# Substitutions in a minibinder against phosphohistidine phosphatase

The target was phosphohistidine phosphatase from Verrucomicrobiae.

Target sequence: MKELFLIRHAKSDWNDPGIPDHDRPLNSRGERDAPRMAAALKEQGILPDAVVSSTATRAKETAKTVCDGLGFSPDTIELNKDLYLAAPSTILRVIQQFDESAGTAFAFGHNPGMHETVNQLIGGWNVSEFPTLAVARMELNIDYWGEADWECGLLTDLLIPRRL

Starting binder sequence: SKEELAEEFIQNLVTLIRNGRPKLAVPYLEALFDDSEDEEVEKQIEKIKELLSKGEKEKAIEEIRKLIYSQREHIPLDFLEALIKQYEESMQ

Co-folded model of the target and the binder:
Amino acid sequence: MKELFLIRHAKSDWNDPGIPDHDRPLNSRGERDAPRMAAALKEQGILPDAVVSSTATRAKETAKTVCDGLGFSPDTIELNKDLYLAAPSTILRVIQQFDESAGTAFAFGHNPGMHETVNQLIGGWNVSEFPTLAVARMELNIDYWGEADWECGLLTDLLIPRRL
Amino acid sequence: SKEELAEEFIQNLVTLIRNGRPKLAVPYLEALFDDSEDEEVEKQIEKIKELLSKGEKEKAIEEIRKLIYSQREHIPLDFLEALIKQYEESMQ
């Protein structure tokens, strides 16, 4: 049994089309929400063994803030450019590559791929909304990350910033 | 050009909607605007989702075109390119 958290980046600045999309920073709302989400996860006693993030600035900033609030060293976050606006098949491939010693893993990325991946992993369209900074907590019915596949997961919690 | 990419993005959504897969189209539309804080954009997206839930495909498509063209100056060009690429990869 492995535990996977798929996390969409917090809300980012959208008002300057001159900035490359990859480099858009969090906005003031995202900067407030990320530490609140970290506190909510910490209250549940959650601590990851492995963390991967998209290289996009908004994902890195979200991952750093959440991991710092949980006491997971931000310096050990793995950055993976393939997660930048990744399709579900690419997200699955990244999940399959987690270190096998990890029992609990976080992946930070983007919609629509994150939203679609959550629903494909749990085998239905049961998550109708996956807004910025949504956190899908899933138990995967696998012994090794390399076995991760569609419909192997059970959604055990869904955290959304407006519900904190 | 941005207009060409916007039209390509729109046609990707139209294909999904007309082929009976509006559930797959909505996340792309929402992803394009999720970082917008414009309340009128939010209202337009909710209207589109309501039209799709009622099966009013052509009205929803018309509203999608209106939204994307009215907002085109705010949409980063490379973001459109990335979402189009993601669509192509997902539909393989």
């Amino acid at each position: 049994m492995k535990e996977l958290f798929l996390i969409r980046h917090a809300k980012s600045d959208w008002n300057d089309p001159g900035i490359p999309d990859h480099d858009r920073p969090l906005n003031s709302r995202g900067e407030r929400d990320a530490p609140r989400m970290a506190a909510a996860l910490k209250e549940q006693g959650i601590l990851p063994d492995a963390v991967v993030s998209s290289t996009a600035t908004r994902a890195k900033e979200t991952a750093k803030t959440v991991c710092d609030g949980l006491g997971f060293s931000p310096d050990t976050i793995e950055l993976n450019k393939d997660l930048y606006l990744a399709a579900p098949s690419t997200i699955l491939r990244v999940i399959q590559q987690f270190d096998e010693s990890a029992g609990t893993a976080f992946a930070f990325g983007h919609n629509p791929g994150m939203h679609e991946t959550v629903n494909q992993l749990i085998g239905g369209w049961n998550v109708s909304e996956f807004p910025t900074l949504a956190v899908a907590r899933m138990e995967l019915n696998i012994d090794y990350w390399g076995e991760a596949d569609w419909e192997c997961g059970l959604l055990t919690d869904l955290l959304i910033p407006r519900r904190l | 050009s941005k207009e060409e990419l916007a039209e390509e993005f729109i046609q990707n959504l139209v294909t999904l909607i007309r082929n009976g897969r509006p559930k797959l189209a909505v996340p792309y539309l929402e992803a394009l605007f999720d970082d917008s804080e414009d309340e009128e954009v939010e209202k337009q997206i909710e209207k589109i989702k309501e039209l799709l839930s009622k099966g009013e495909k052509e009205k929803a498509i018309e509203e999608i075109r209106k939204l994307i063209y009215s907002q085109r100056e705010h949409i980063p060009l490379d973001f459109l390119e990335a979402l189009i690429k993601q669509y192509e990869e997902s539909m393989q």

All structures and outcomes here were predicted by computer, not measured in an assay.

1. The first mutant combined E37D, P76R and F79Y, and predicted affinity rose. In the binder's loops, D37 formed a salt bridge with target K11, which E37 had only rested against, while R76 hydrogen-bonded to the backbone of target D16 and I19, something proline's side chain cannot do. Y79 in helix 5 kept the phenylalanine's contacts with target D21 and L85. The new polar contacts may have helped, though this mutant could not separate their effects. All three substitutions entered the parent sequence.

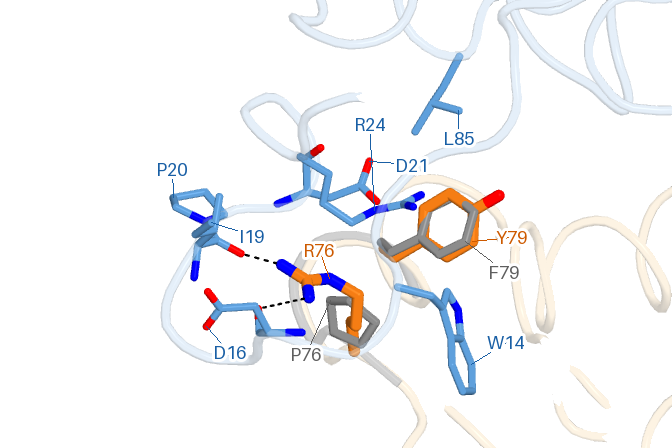
F79Y and P76R near target W14, D16, I19, D21 and L85, with old side chains in gray, new ones in orange and target residues in blue. Throughout, dashed lines are the polar contacts of just the one model drawn; the description keeps to bonds found in a majority of the models.

2. L32Y, in helix 2, was computed to be favorable and was kept. The leucine had only grazed target W14, and the tyrosine made no lasting contact with the target, so the benefit was probably indirect. Nearby, binder D34 gained a hydrogen bond to target W14 and binder A31 reached target P112, although binder D35 lost contacts.

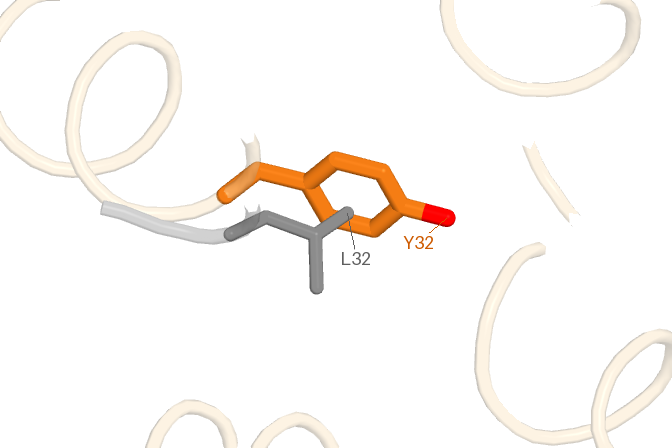
L32Y, with no target residue near enough to be drawn.

3. With Y79H, predicted affinity fell, and the parent sequence kept its tyrosine. Histidine lay against the same target residues, W14, D21 and L85, and even added a hydrogen bond to D21. These local contacts did not explain the decline, although binder D35 did lose a salt bridge to target K11 elsewhere.

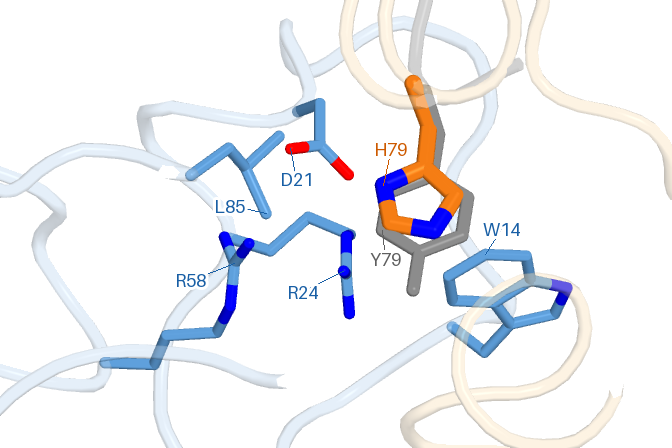
Y79H beside target W14, D21 and L85.

4. A mutant carrying R76P, L83F and Y87F was predicted to bind more weakly and was dropped. Proline still touched target W14 but gave up the arginine's hydrogen bonds to the backbone of target D16 and I19. In helix 5, F83 leaned more fully on target P112 than leucine had, while position 87 stayed off the interface. The lost bonds were a plausible cause, but the three changes were not separated here.

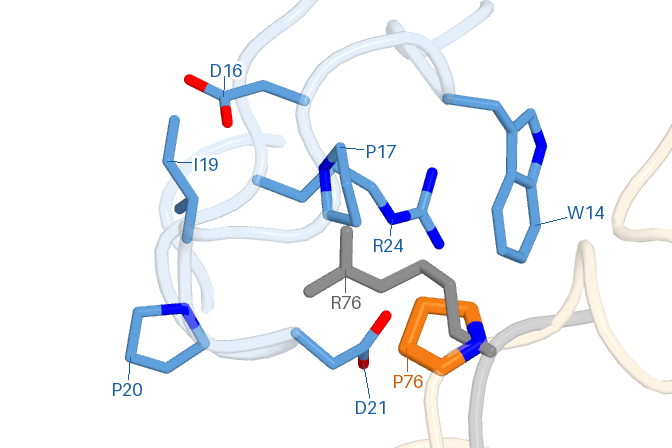
R76P near target W14, D16, I19 and R24.

5. D34W was computed to be unfavorable and was not kept. The aspartate, in a binder loop, had formed salt bridges with target R8 and R24. Tryptophan maintained contact with target W14 but lost both bridges, suggesting that a large, uncharged ring was a poor replacement for a carboxylate among these arginines.

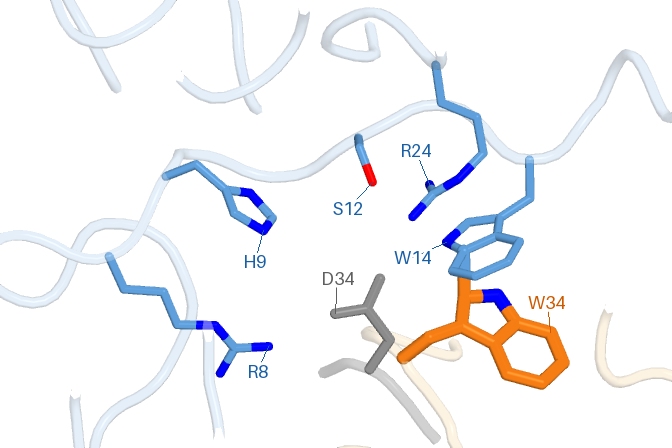
D34W among target R8, W14 and R24.

6. Y79K left predicted affinity about the same, so tyrosine stayed. Lysine gave up the ring's contacts with target W14 and L85 and formed a salt bridge with target D21, while coming close to the positive charge of target R24. The new attraction may have roughly offset the repulsion and lost packing.

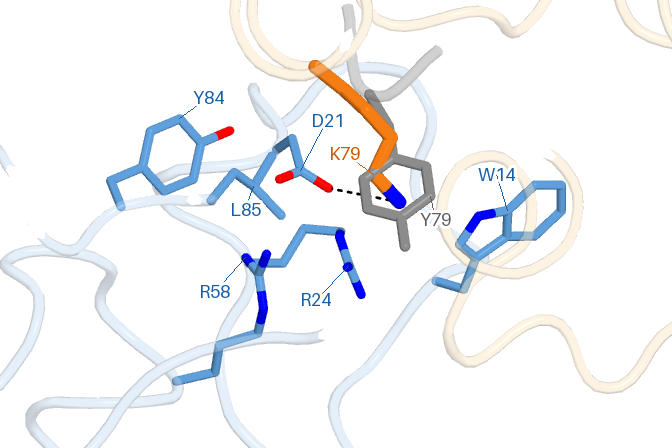
Y79K near target W14, D21, R24 and L85.

7. Together, D35S, Q86M and S90G made little difference to predicted binding, and none was retained. In the loop, S35 touched target W14 in place of the aspartate's bonds to target K11 and T132. In helix 5, M86 lost the glutamine's hydrogen bonds to the target backbone but lay against target L85, A86, A87 and P112. Binder position 90 was peripheral before and after. Either those polar bonds mattered little, or gains and losses cancelled.

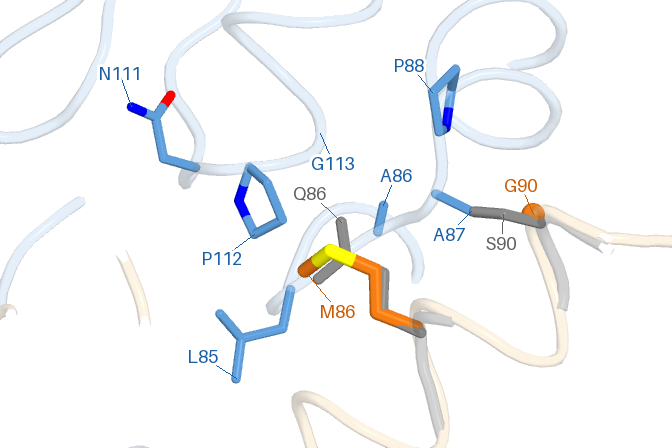
Q86M and S90G beside target L85, A86, A87 and P112.

8. Y28L, in helix 2, was computed to be roughly neutral, leaving the parent sequence unchanged. Tyrosine had rested on target P112 and E116, whereas leucine only brushed P112. The ring's contacts therefore seemed to contribute little.

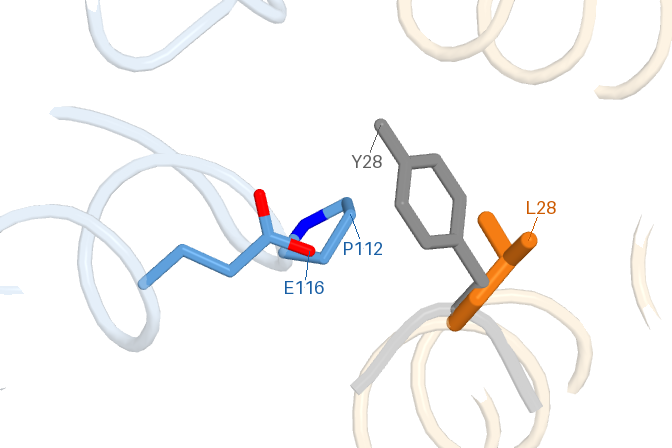
Y28L next to target P112 and E116.

9. Predicted affinity fell sharply with A82Y, which was discarded. The alanine in helix 5 had scarcely reached target L85, while tyrosine pressed against both target Y84 and L85. Distant contacts changed too: binder D34 lost its hold on target W14, and binder E30 met target E129 and F130. The rigid, bulky ring may have pushed the binder into a poorer fit.

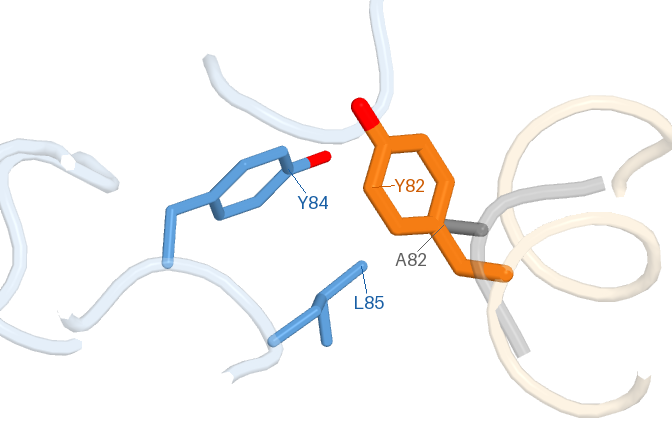
A82Y beside target Y84 and L85.

10. The double mutant K23E and D34K was predicted to bind far more weakly and was set aside. Position 23, in helix 2, touched target W125 with either charge. K34, however, lost the salt bridges to target R8 and R24 and the contacts with target W14, merely skimming target K11. A positive charge facing arginines was the likelier problem, though K23E could have contributed.

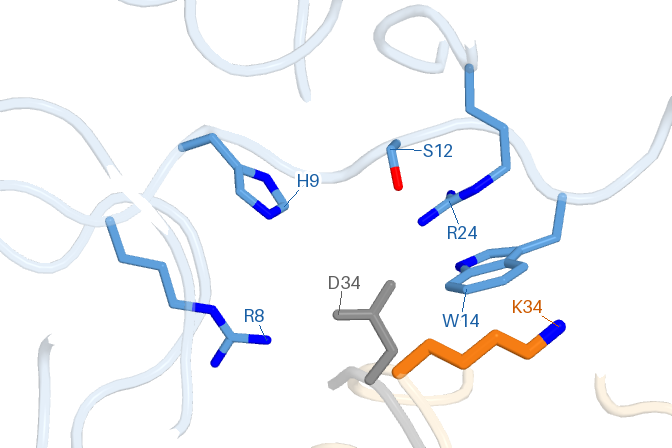
D34K near target R8, W14 and R24.

11. D34E raised predicted affinity and joined the parent sequence. Glutamate preserved the salt bridges to target R8 and R24, added another to target R58, and hydrogen-bonded to target H9. Its extra methylene group probably let the same negative charge reach further into the arginine cluster. Next door, binder D35 traded hydrogen bonds to target T132 for ones to target S12.

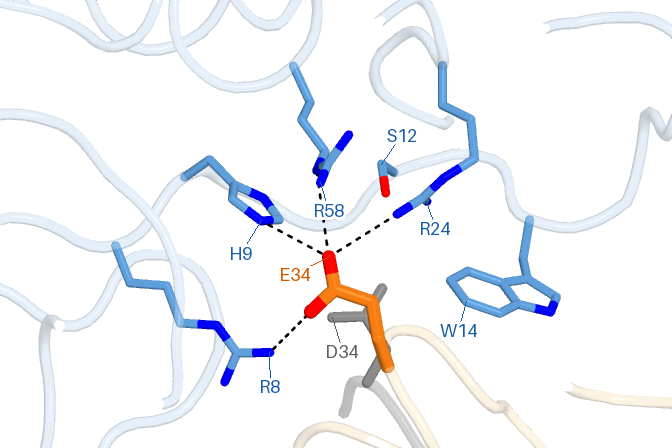
D34E among target R8, H9, R24 and R58.

12. On its own, R76P was computed to be unfavorable, so arginine remained. Proline still lay against target W14, but the hydrogen bonds to the backbone of target W14, D16 and I19 disappeared. In this setting, those bonds apparently outweighed the cost of holding an arginine near target R24.

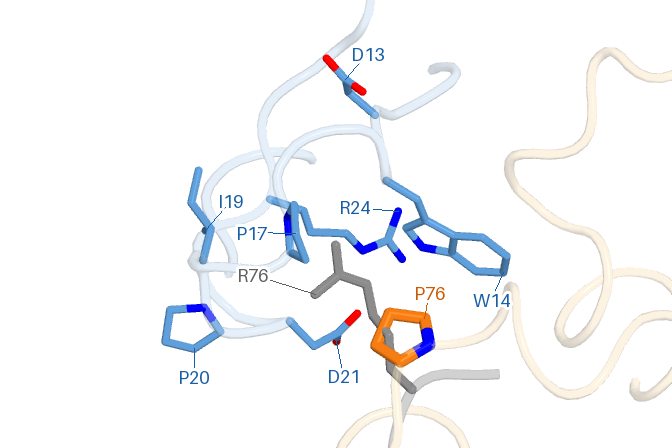
R76P beside target W14, I19 and R24.

13. The mutant with P27I and Q86V was predicted to bind more tightly and became the parent sequence. In helix 2, I27 kept the proline's contacts with target H115 and W125 and added target P112. In helix 5, V86 shed the glutamine's hydrogen bonds and settled against target L85, A87 and P112. Branched, nonpolar side chains plausibly suited this largely hydrophobic patch, but neither substitution was tested alone.

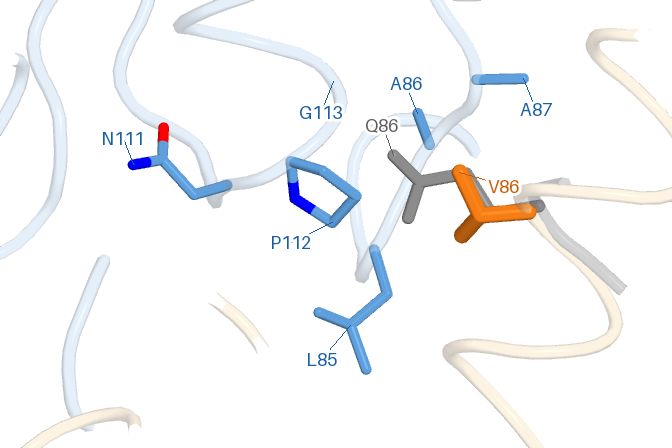
Q86V near target L85, A87 and P112.

14. A82Q hardly moved predicted affinity and was not adopted. Alanine had touched target L85, and glutamine added target Y84. Tyrosine had reached the same pair at a large predicted cost in an earlier parent sequence, so the slimmer, more flexible glutamine was perhaps easier to accommodate.

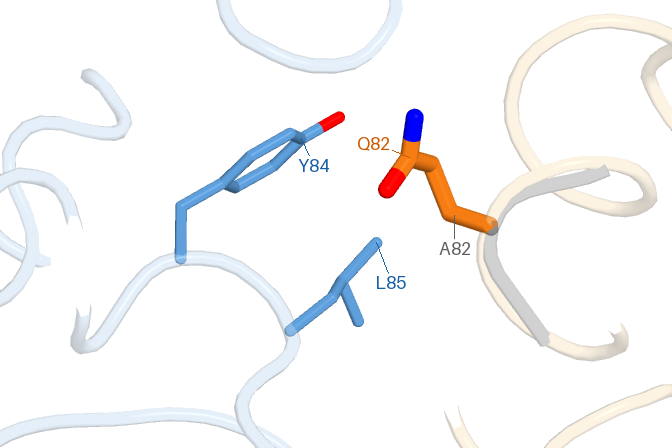
A82Q beside target Y84 and L85.

15. I27Y was computed to be strongly unfavorable, and isoleucine stayed. Tyrosine retained the contacts with target P112, H115 and W125 and added a hydrogen bond to H115. However, binder K23 and L24 both lost contact with target W125, and L24 also left target E116. The larger ring may have pried this part of helix 2 away.

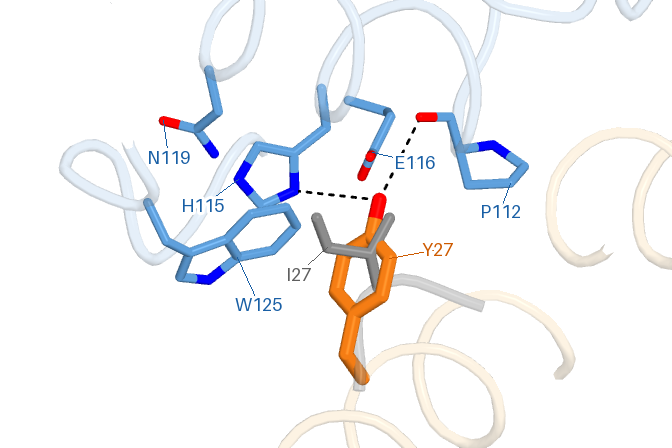
I27Y among target P112, H115, E116 and W125.

16. Combining E34D, D35I and R76P left predicted affinity about level, and the parent sequence stood. D34 kept a salt bridge to target R8 but not to R24 or R58, I35 lost the bonds to target K11, S12 and R24, and P76 lost the arginine's backbone partners. All three still touched target W14. Because D34 and P76 had each fared worse in single comparisons, isoleucine may have compensated, but the contacts did not show how.

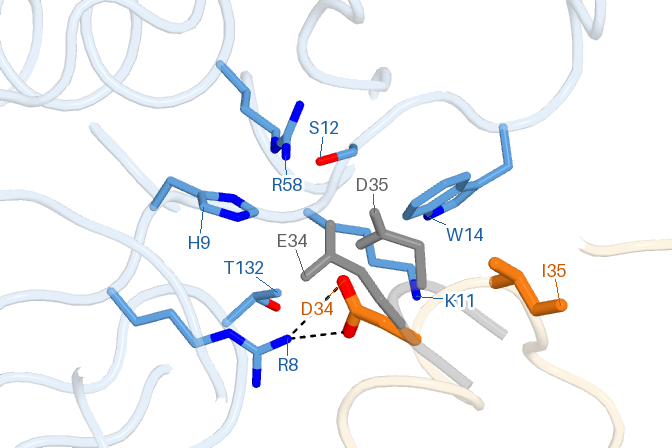
E34D and D35I near target R8, K11, S12, W14 and R58.

The best design overall was mutant 13, which carried P27I, L32Y, D34E, E37D, P76R, F79Y and Q86V. It was predicted to bind far more tightly than the starting binder, and its interface was modelled with confidence.

Final binder sequence: SKEELAEEFIQNLVTLIRNGRPKLAVIYLEAYFEDSDDEEVEKQIEKIKELLSKGEKEKAIEEIRKLIYSQREHIRLDYLEALIKVYEESMQ

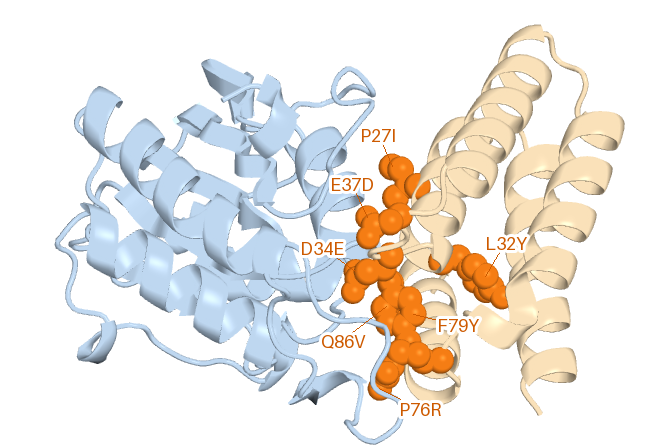
The whole final complex, with the target in pale blue, the binder in pale orange and side chains that differ from the start as orange spheres.

Against this target, the predictions favored an acidic loop facing the basic residues. Glutamate did best at binder position 34, where it bridged target R8, R24 and R58. Binder D37 paired with target K11, while binder D35 seemed replaceable in combined mutants. In a single comparison at binder position 76, arginine was preferred to proline, probably for its hydrogen bonds to the target backbone at W14, D16 and I19.

On the binder's helices, the predictions favored the medium-sized nonpolar pair I27 and V86 around target P112, with binder K23 and L24 resting on target W125. Tyrosine was favored at binder position 32 despite making no steady contact. At binder position 79, tyrosine and lysine did about equally well beside target D21, and alanine was enough at position 82. The predictions argued against tryptophan, and probably lysine, at binder position 34, histidine at 79, and especially tyrosine at 27 or 82, where added local contacts came with losses elsewhere in the interface.